# A minibinder against a CIA30 domain from Lewinella

The target was the NADH:ubiquinone oxidoreductase intermediate-associated protein 30 (CIA30) domain-containing protein from Lewinella sp. 4G2, or possibly one domain of it.

Target sequence: MTNKTSGLRTITDFTDNNLGWSIQDDRVMGGVSRGNAELTETGHLRFWGTVSLENNGGFSSVQSNYDQTYDLEGTKKFVLRVKGDGKDYTFRVKRARSERHSYAHTFPTTGEWETVEIPFGELTPTFRGYTPNLPAYAGEPINQLRFLIGNKKPQDFELLVDRVGVE

The site consisted mostly of loops. One stretch carried target V28, M29 and G30, while another ran from target F127 to L134 and included R128 and Y130. Target F59 added aromatic surface, and target R92 and R100 added positive charge.

Starting minibinder, 81 residues: QPPRSRLTPEQRKEFYALRKAANDQFKAAFAAAAKKGRKLTLAEMERLDRYVNRGPNAFLRRHPPAGVTEDELDERRARLQ

Co-folded model of the target and the binder:
């Protein structure tokens, strides 16, 4: 586990299963991608599997399910601690489970543990992968976190997440 | 591990084709708006989504899911991108 800088507020450090992480992949659209998720003994979210483009598919994701709202007052960016595999991943948040759109930002990974900082204004609204005419995320309370991989190609993938925070 | 809902291979193929047609229609409408230099509002996107998914949704009403993961086939499809 890496040391955290002062001023960082933790949304989750994955040391317990209080958010109810589950896979949501393109099978709901008839696709055949297969994602897996677990909380590891070392306190990480592990998200891994296979993306296939078959049957108009092409993504896998892992999302929090328990109804818990985080007030982000006094902060301006998300701060993620991740270890990817050189592929791009998308971080998403929802303000409320009743909303059909979310706010998304795609980030590259290096294969090493690294810190990804996402200013709130870089999270753009998305609905089915398209951008509706809405402003970018403004730091409102959030109810759901999500990591997604697509990249429009078949691929094996693995992402480890040590922490999701804000500052 | 309990099995998922049991569509025949022919029923699954029909559902995939209905989904593909719905997705193609959504994409075409979004592209048409973009060609005119405008973005759809969220309300327009929601209306379009309901319209193009009438076929897939009718299929699901006649073949309701038997497993827990099949509740993901409701309006949750609009949240998966």
């Amino acid at each position: 586990m890496t040391n955290k800088t002062s001023g960082l507020r933790t949304i989750t450090d994955f040391t317990d299963n209080n958010l109810g992480w589950s896979i949501q992949d393109d099978r709901v659209m008839g696709g055949v991608s297969r994602g897996n998720a677990e909380l590891t003994e070392t306190g990480h979210l592990r998200f891994w599997g296979t993306v296939s483009l078959e049957n108009n598919g092409g993504f896998s994701s892992v999302q929090s399910n328990y109804d818990q709202t985080y007030d982000l007052e006094g902060t301006k960016k998300f701060v993620l601690r991740v270890k990817g595999d050189g592929k791009d991943y998308t971080f998403r948040v929802k303000r409320a489970r009743s909303e059909r759109h979310s706010y998304a930002h795609t980030f590259p990974t290096t294969g090493e543990w690294e810190t990804v900082e996402i200013p709130f204004g870089e999270l753009t609204p998305t609905f089915r992968g398209y951008t509706p005419n809405l402003p970018a995320y403004a730091g409102e309370p959030i109810n759901q976190l999500r990591f997604l991989i697509g990249n429009k190609k078949p691929q094996d993938f693995e992402l480890l997440v040590d922490r999701v925070g804000v500052e | 591990q309990p099995p998922r809902s049991r569509l025949t291979p022919e029923q699954r193929k029909e559902f995939y084709a209905l989904r593909k047609a719905a997705n193609d229609q959504f994409k075409a409408a979004f592209a048409a708006a973009a060609k005119k230099g405008r973005k759809l509002t969220l309300a327009e996107m929601e209306r379009l989504d309901r319209y193009v998914n009438r076929g897939p949704n009718a299929f699901l009403r006649r073949h309701p899911p038997a497993g827990v993961t099949e509740d993901e086939l409701d309006e949750r499809r609009a949240r998966l991108q």

All structures and outcomes were computed rather than measured, so every statement about binding rests on a prediction. Each candidate was made from the running best, initially the starting design. Below, residues belong to the binder unless marked as the target's.

## The helices and the C-terminus

Candidate 1 combined M45→E with R76→M and was computed to be unfavorable. In helix 2, M45 had lain against target F127, Y130, T131 and P132, whereas R76 in helix 3 only grazed target Q24. The variant could not be placed reliably. A charge on that largely nonpolar patch was a plausible cause, although neither edit was isolated.

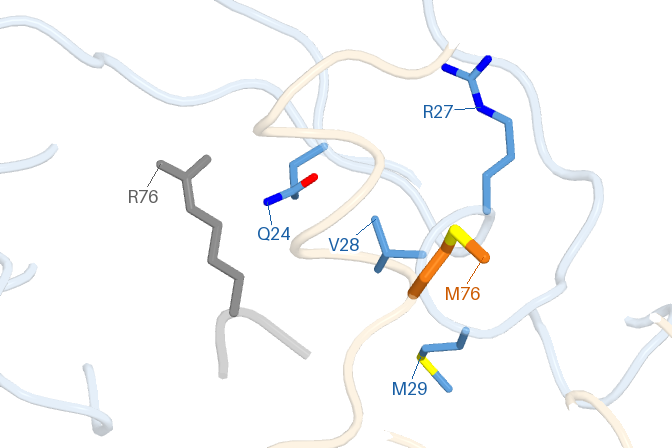
R76→M laid onto the earlier pose near target Q24, V28 and M29, with the old side chain gray, the new one orange and target residues blue. Here and below, any dashes link polar atoms that lie close in one sampled model; the text follows the consensus of the predictions, so the two can differ.

Candidate 2, Q81→W, was computed to be neutral. The C-terminal residue kept its backbone hydrogen bond to target R92 and its packing against target R128, but left target G129. Y16 gained contact with target N56. A backbone bond needs no particular side chain, which may explain the tolerance.

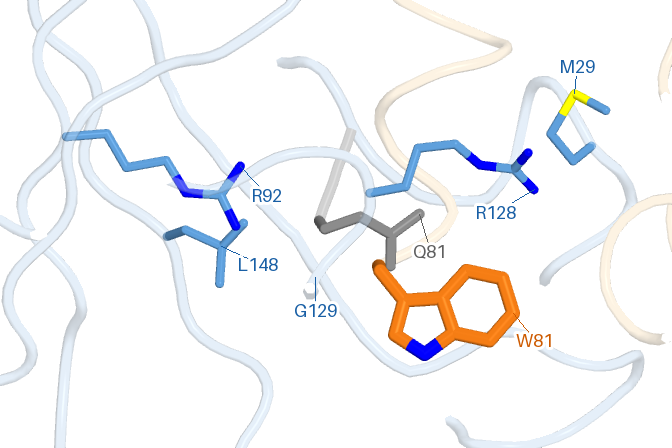
Q81→W beside target R92, R128 and G129.

For candidate 3, F30→S with E72→I, the computed result was unfavorable. F30 in helix 1 had rested on target Y130, and E72 in helix 3 on target Q24 and V28. No dependable pose emerged. Either losing the aromatic ring or replacing an acid with a branched hydrocarbon could have been responsible.

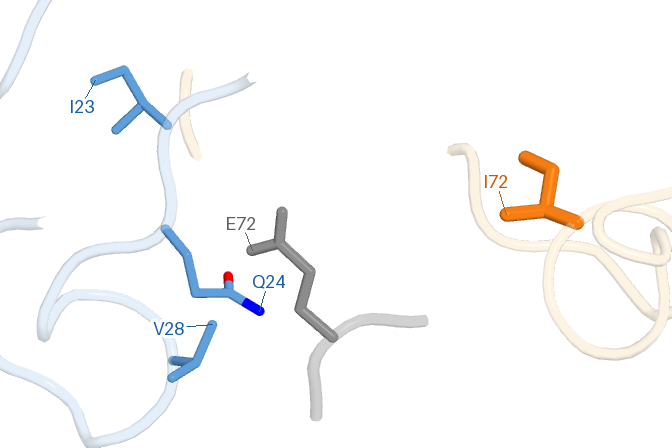
E72→I laid onto the earlier pose near target I23, Q24 and V28.

M45→L and Q81→H, in candidate 4, made little computed difference. Leucine retained target F127 and P132 but no longer reached target Y130 or T131. Histidine lay against target F127 and R128, without the backbone bond to target R92. Those lost contacts appeared dispensable or compensated, and the starting design remained the running best.

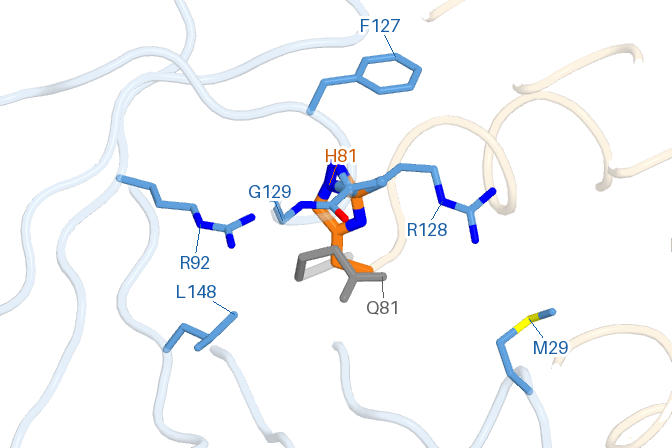
Q81→H beside target R92, F127, R128 and G129.

Candidate 5 paired K27→E in helix 1 with V52→I in helix 2 and was computed to be unfavorable. K27 had only brushed target Y130, as V52 had target R128. Such marginal contacts did not explain why the variant lacked a reliable pose.

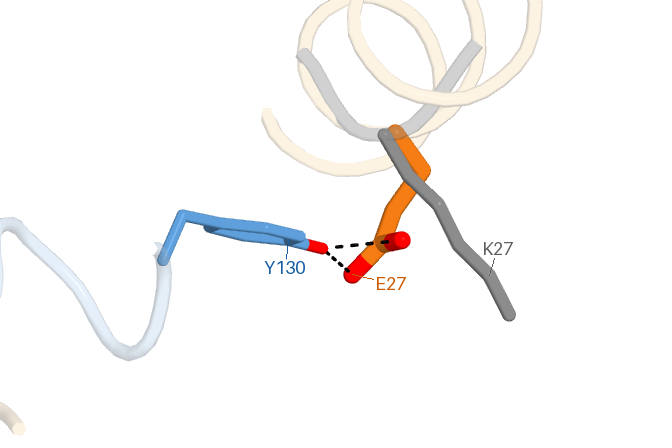
K27→E beside target Y130.

## Around the target's F127 and P132

The computation was unfavorable for candidate 6, K39→L with L42→A. The loop residue K39 had touched target N133, and L42 in helix 2 had nestled among target H101, F127, P132 and L134. The variant's placement was uncertain. Alanine was probably too small for that patch, though the loop edit may have contributed.

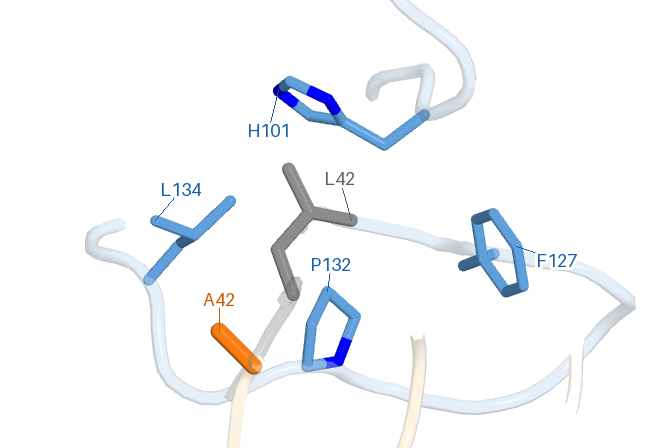
L42→A laid onto the earlier pose among target H101, F127, P132 and L134.

Candidate 7, N23→D with M45→L, was computed to be neutral and was not kept. In helix 1, position 23 lost its hydrogen bond to target R128 and only skimmed target N56, while leucine again held target F127 and P132. The pose shifted, bringing Y16 against target N56 and R77 near the likewise positive target R128. Gains and losses may have balanced.

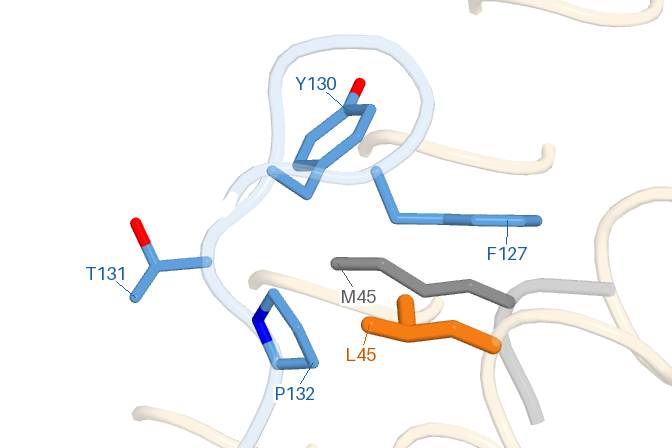
M45→L beside target F127, Y130, T131 and P132.

## Helix 1 and the target's M29 and Y130

Together, R19→E and E46→A were computed to be unfavorable in candidate 8. R19 had leaned on target M29, and E46 in helix 2 on target R100 and F127. With no trustworthy pose, the charge reversal could not be separated from the loss of side-chain reach at position 46.

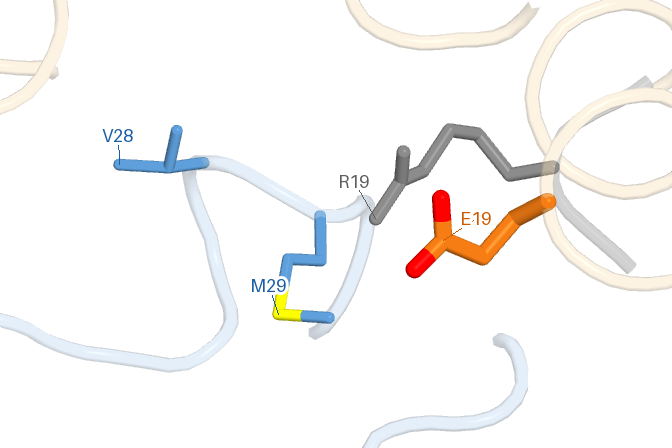
R19→E near target V28 and M29.

Candidate 9, F30→Y, was computed to be strongly favorable and became the running best. The ring still lay against target Y130, and K39 gained contact with target T131. Tyrosine preserves aromatic packing while adding a hydroxyl. A later model showed Y30 hydrogen bonded to the backbone of target T131, a possible reason for the gain.

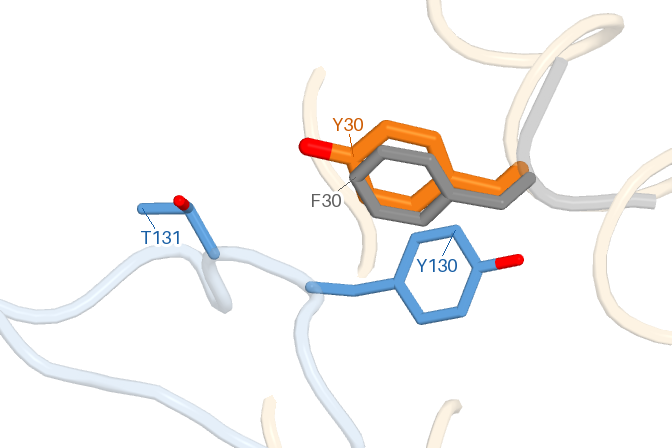
F30→Y beside target Y130 and T131.

With R19→F, candidate 10 was computed to be favorable, and the edit was carried forward. Arginine had packed against target M29 and bonded to its backbone, yet phenylalanine made no persistent target contact. Instead the pose shifted: P65 and V68 met target M29, Y16 moved from target G30 to N56, and R50 left the similarly charged target R100. The benefit therefore seemed indirect.

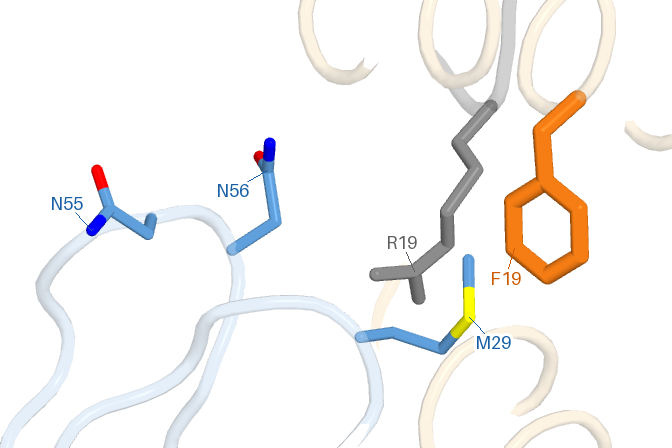
R19→F near target M29, N55 and N56.

## Helix 3 and the target's arginines

Candidate 11 carried V68→F and E70→D, a pair computed to be unfavorable. In the loop before helix 3, valine had touched target V28 and M29, but phenylalanine kept only the former. Aspartate, one methylene shorter than glutamate, lost the salt bridge to target R100. E72 also parted from target M29. These losses apparently outweighed a new salt bridge between D74 and target R128.

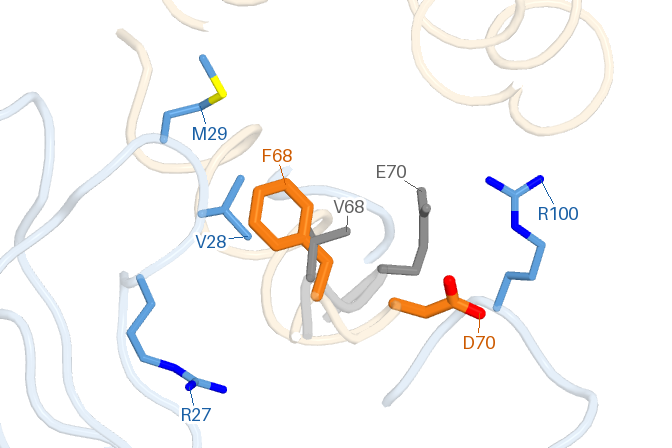
V68→F and E70→D with target V28, M29 and R100.

E46→M and R77→F gave candidate 12 a favorable computed outcome, and both joined the running best. Methionine kept the contact with target F127 and added target R100. R77 had sat close to the positive target R100 and R128, whereas phenylalanine packed against target R128 and Y130. N23 switched its hydrogen bond from target R128 to Y130, and D49 lost its salt bridge to target R100. Reduced repulsion and added packing plausibly helped, but neither edit could be credited alone.

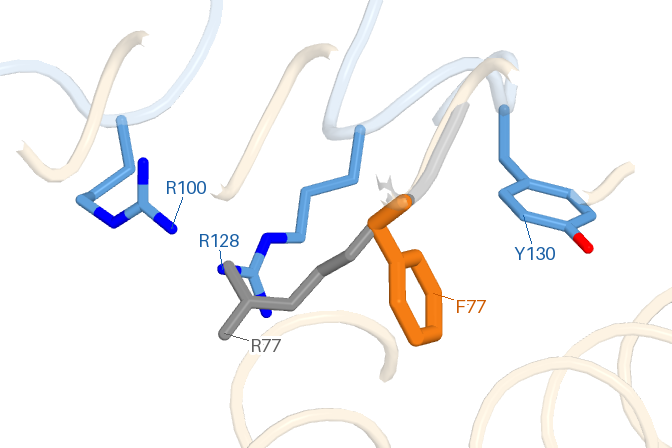
R77→F beside target R100, R128 and Y130.

Candidate 13, E75→N, was computed to be strongly unfavorable. Both side chains lay against target F59 and L148, but the salt bridge with target R92 gave way to hydrogen bonds with target S61 and R92. A shorter, neutral amide seemed a poor substitute for the carboxylate, although packing losses at M45, D49 and P65 may have added to the cost.

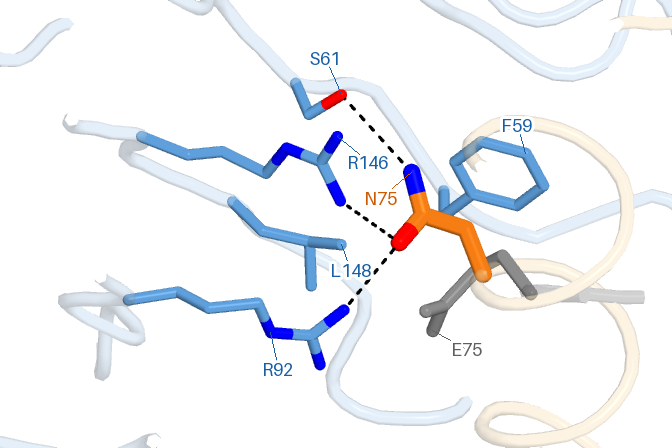
E75→N among target F59, S61, R92 and L148.

For R76→A, candidate 14, the computed effect was unfavorable. In the running best, arginine hydrogen bonded to the backbone of target D26, N55 and N56. Alanine preserved only the contact with target M29, and L42 lost target H101 and F127. The long side chain and its hydrogen bond donors had probably tied helix 3 to these loops.

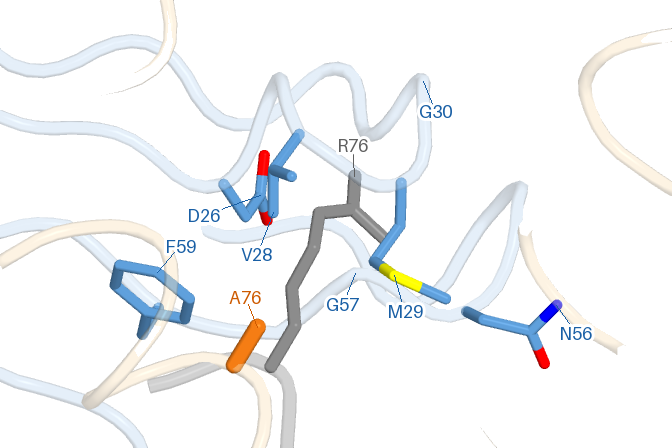
R76→A near target D26, M29 and N56.

## The two flanks of the interface

Candidate 15, F26→Y, was computed to be strongly unfavorable. This helix 1 ring stayed on target Y130 but exchanged target F127 for R128. N23 lost its bond to target Y130, and L42 lost target H101 and F127. Unlike at position 30, an added hydroxyl appeared to disturb the surrounding packing.

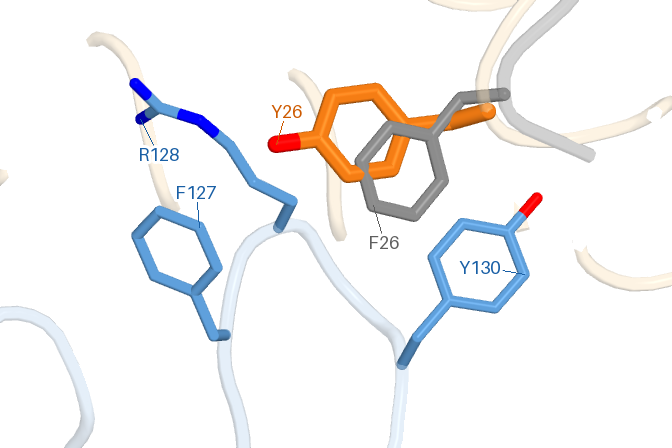
F26→Y beside target F127, R128 and Y130.

R6→H with F15→Y produced a strongly unfavorable prediction for candidate 16. R6, in the N-terminal loop, had bonded to the backbone of target R27 and V28, and F15 in helix 1 had rested on target M29. Neither replacement held a lasting contact. The pose shifted, and new contacts, including F19 with target M29, apparently failed to compensate. The share of each edit remained unknown.

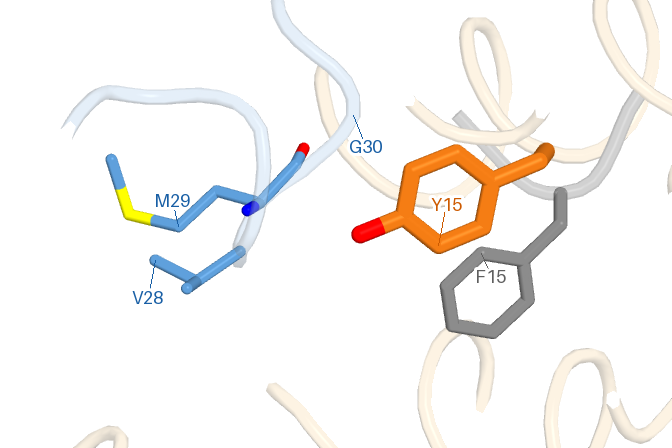
F15→Y near target V28, M29 and G30, with the old binder laid onto the new pose.

Candidate 17, L42→F, was computed to be unfavorable. Phenylalanine touched target H101, F127, P132 and L134 just as leucine had, so its own contacts did not explain the result. Elsewhere, N23 lost its bond to target Y130, and A78 its backbone pairing with target R128. The larger ring may have displaced the binder slightly.

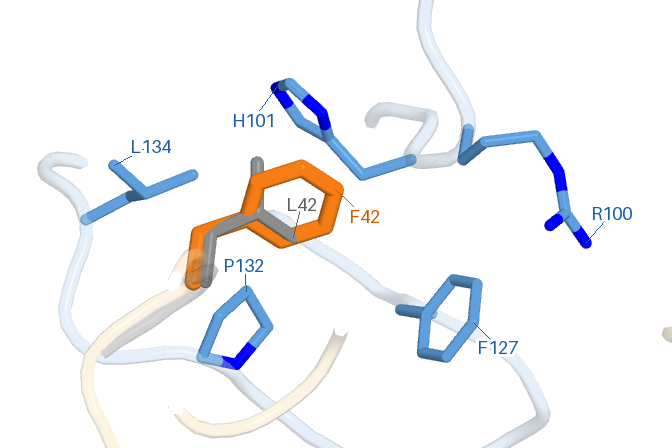
L42→F among target H101, F127, P132 and L134.

## The whole interface

The best design overall was candidate 12, carrying R19→F, F30→Y, E46→M and R77→F. It was computed to be strongly favorable relative to the start, with a confidently predicted interface.

Final sequence: QPPRSRLTPEQRKEFYALFKAANDQFKAAYAAAAKKGRKLTLAEMMRLDRYVNRGPNAFLRRHPPAGVTEDELDERFARLQ

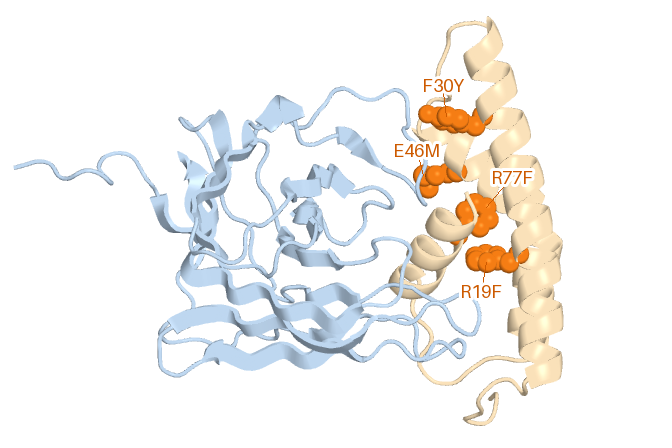
The final complex, with the target pale blue, the binder pale orange and the side chains that differ from the start as orange spheres.

Along the target's F127 to L134 loop, the predictions favored closely fitted packing: tyrosine at binder position 30, phenylalanine at 26, leucine at 42 and a nonpolar side chain at 45. Beside target R100 and R128, they favored M46 and F77 as a pair, while at position 19 they preferred phenylalanine despite its lack of stable contact.

The favored polar anchors were a glutamate at 75 facing target R92 and an arginine at 76 reaching the target's loop backbones. Paired edits gave less direct support for keeping R6, F15, V68 and E70. The predictions argued against replacing the anchors with shorter neutral residues, adding a hydroxyl at 26 or enlarging 42, and more tentatively against alanine at 42, an acid at 45 or a positive charge at 77.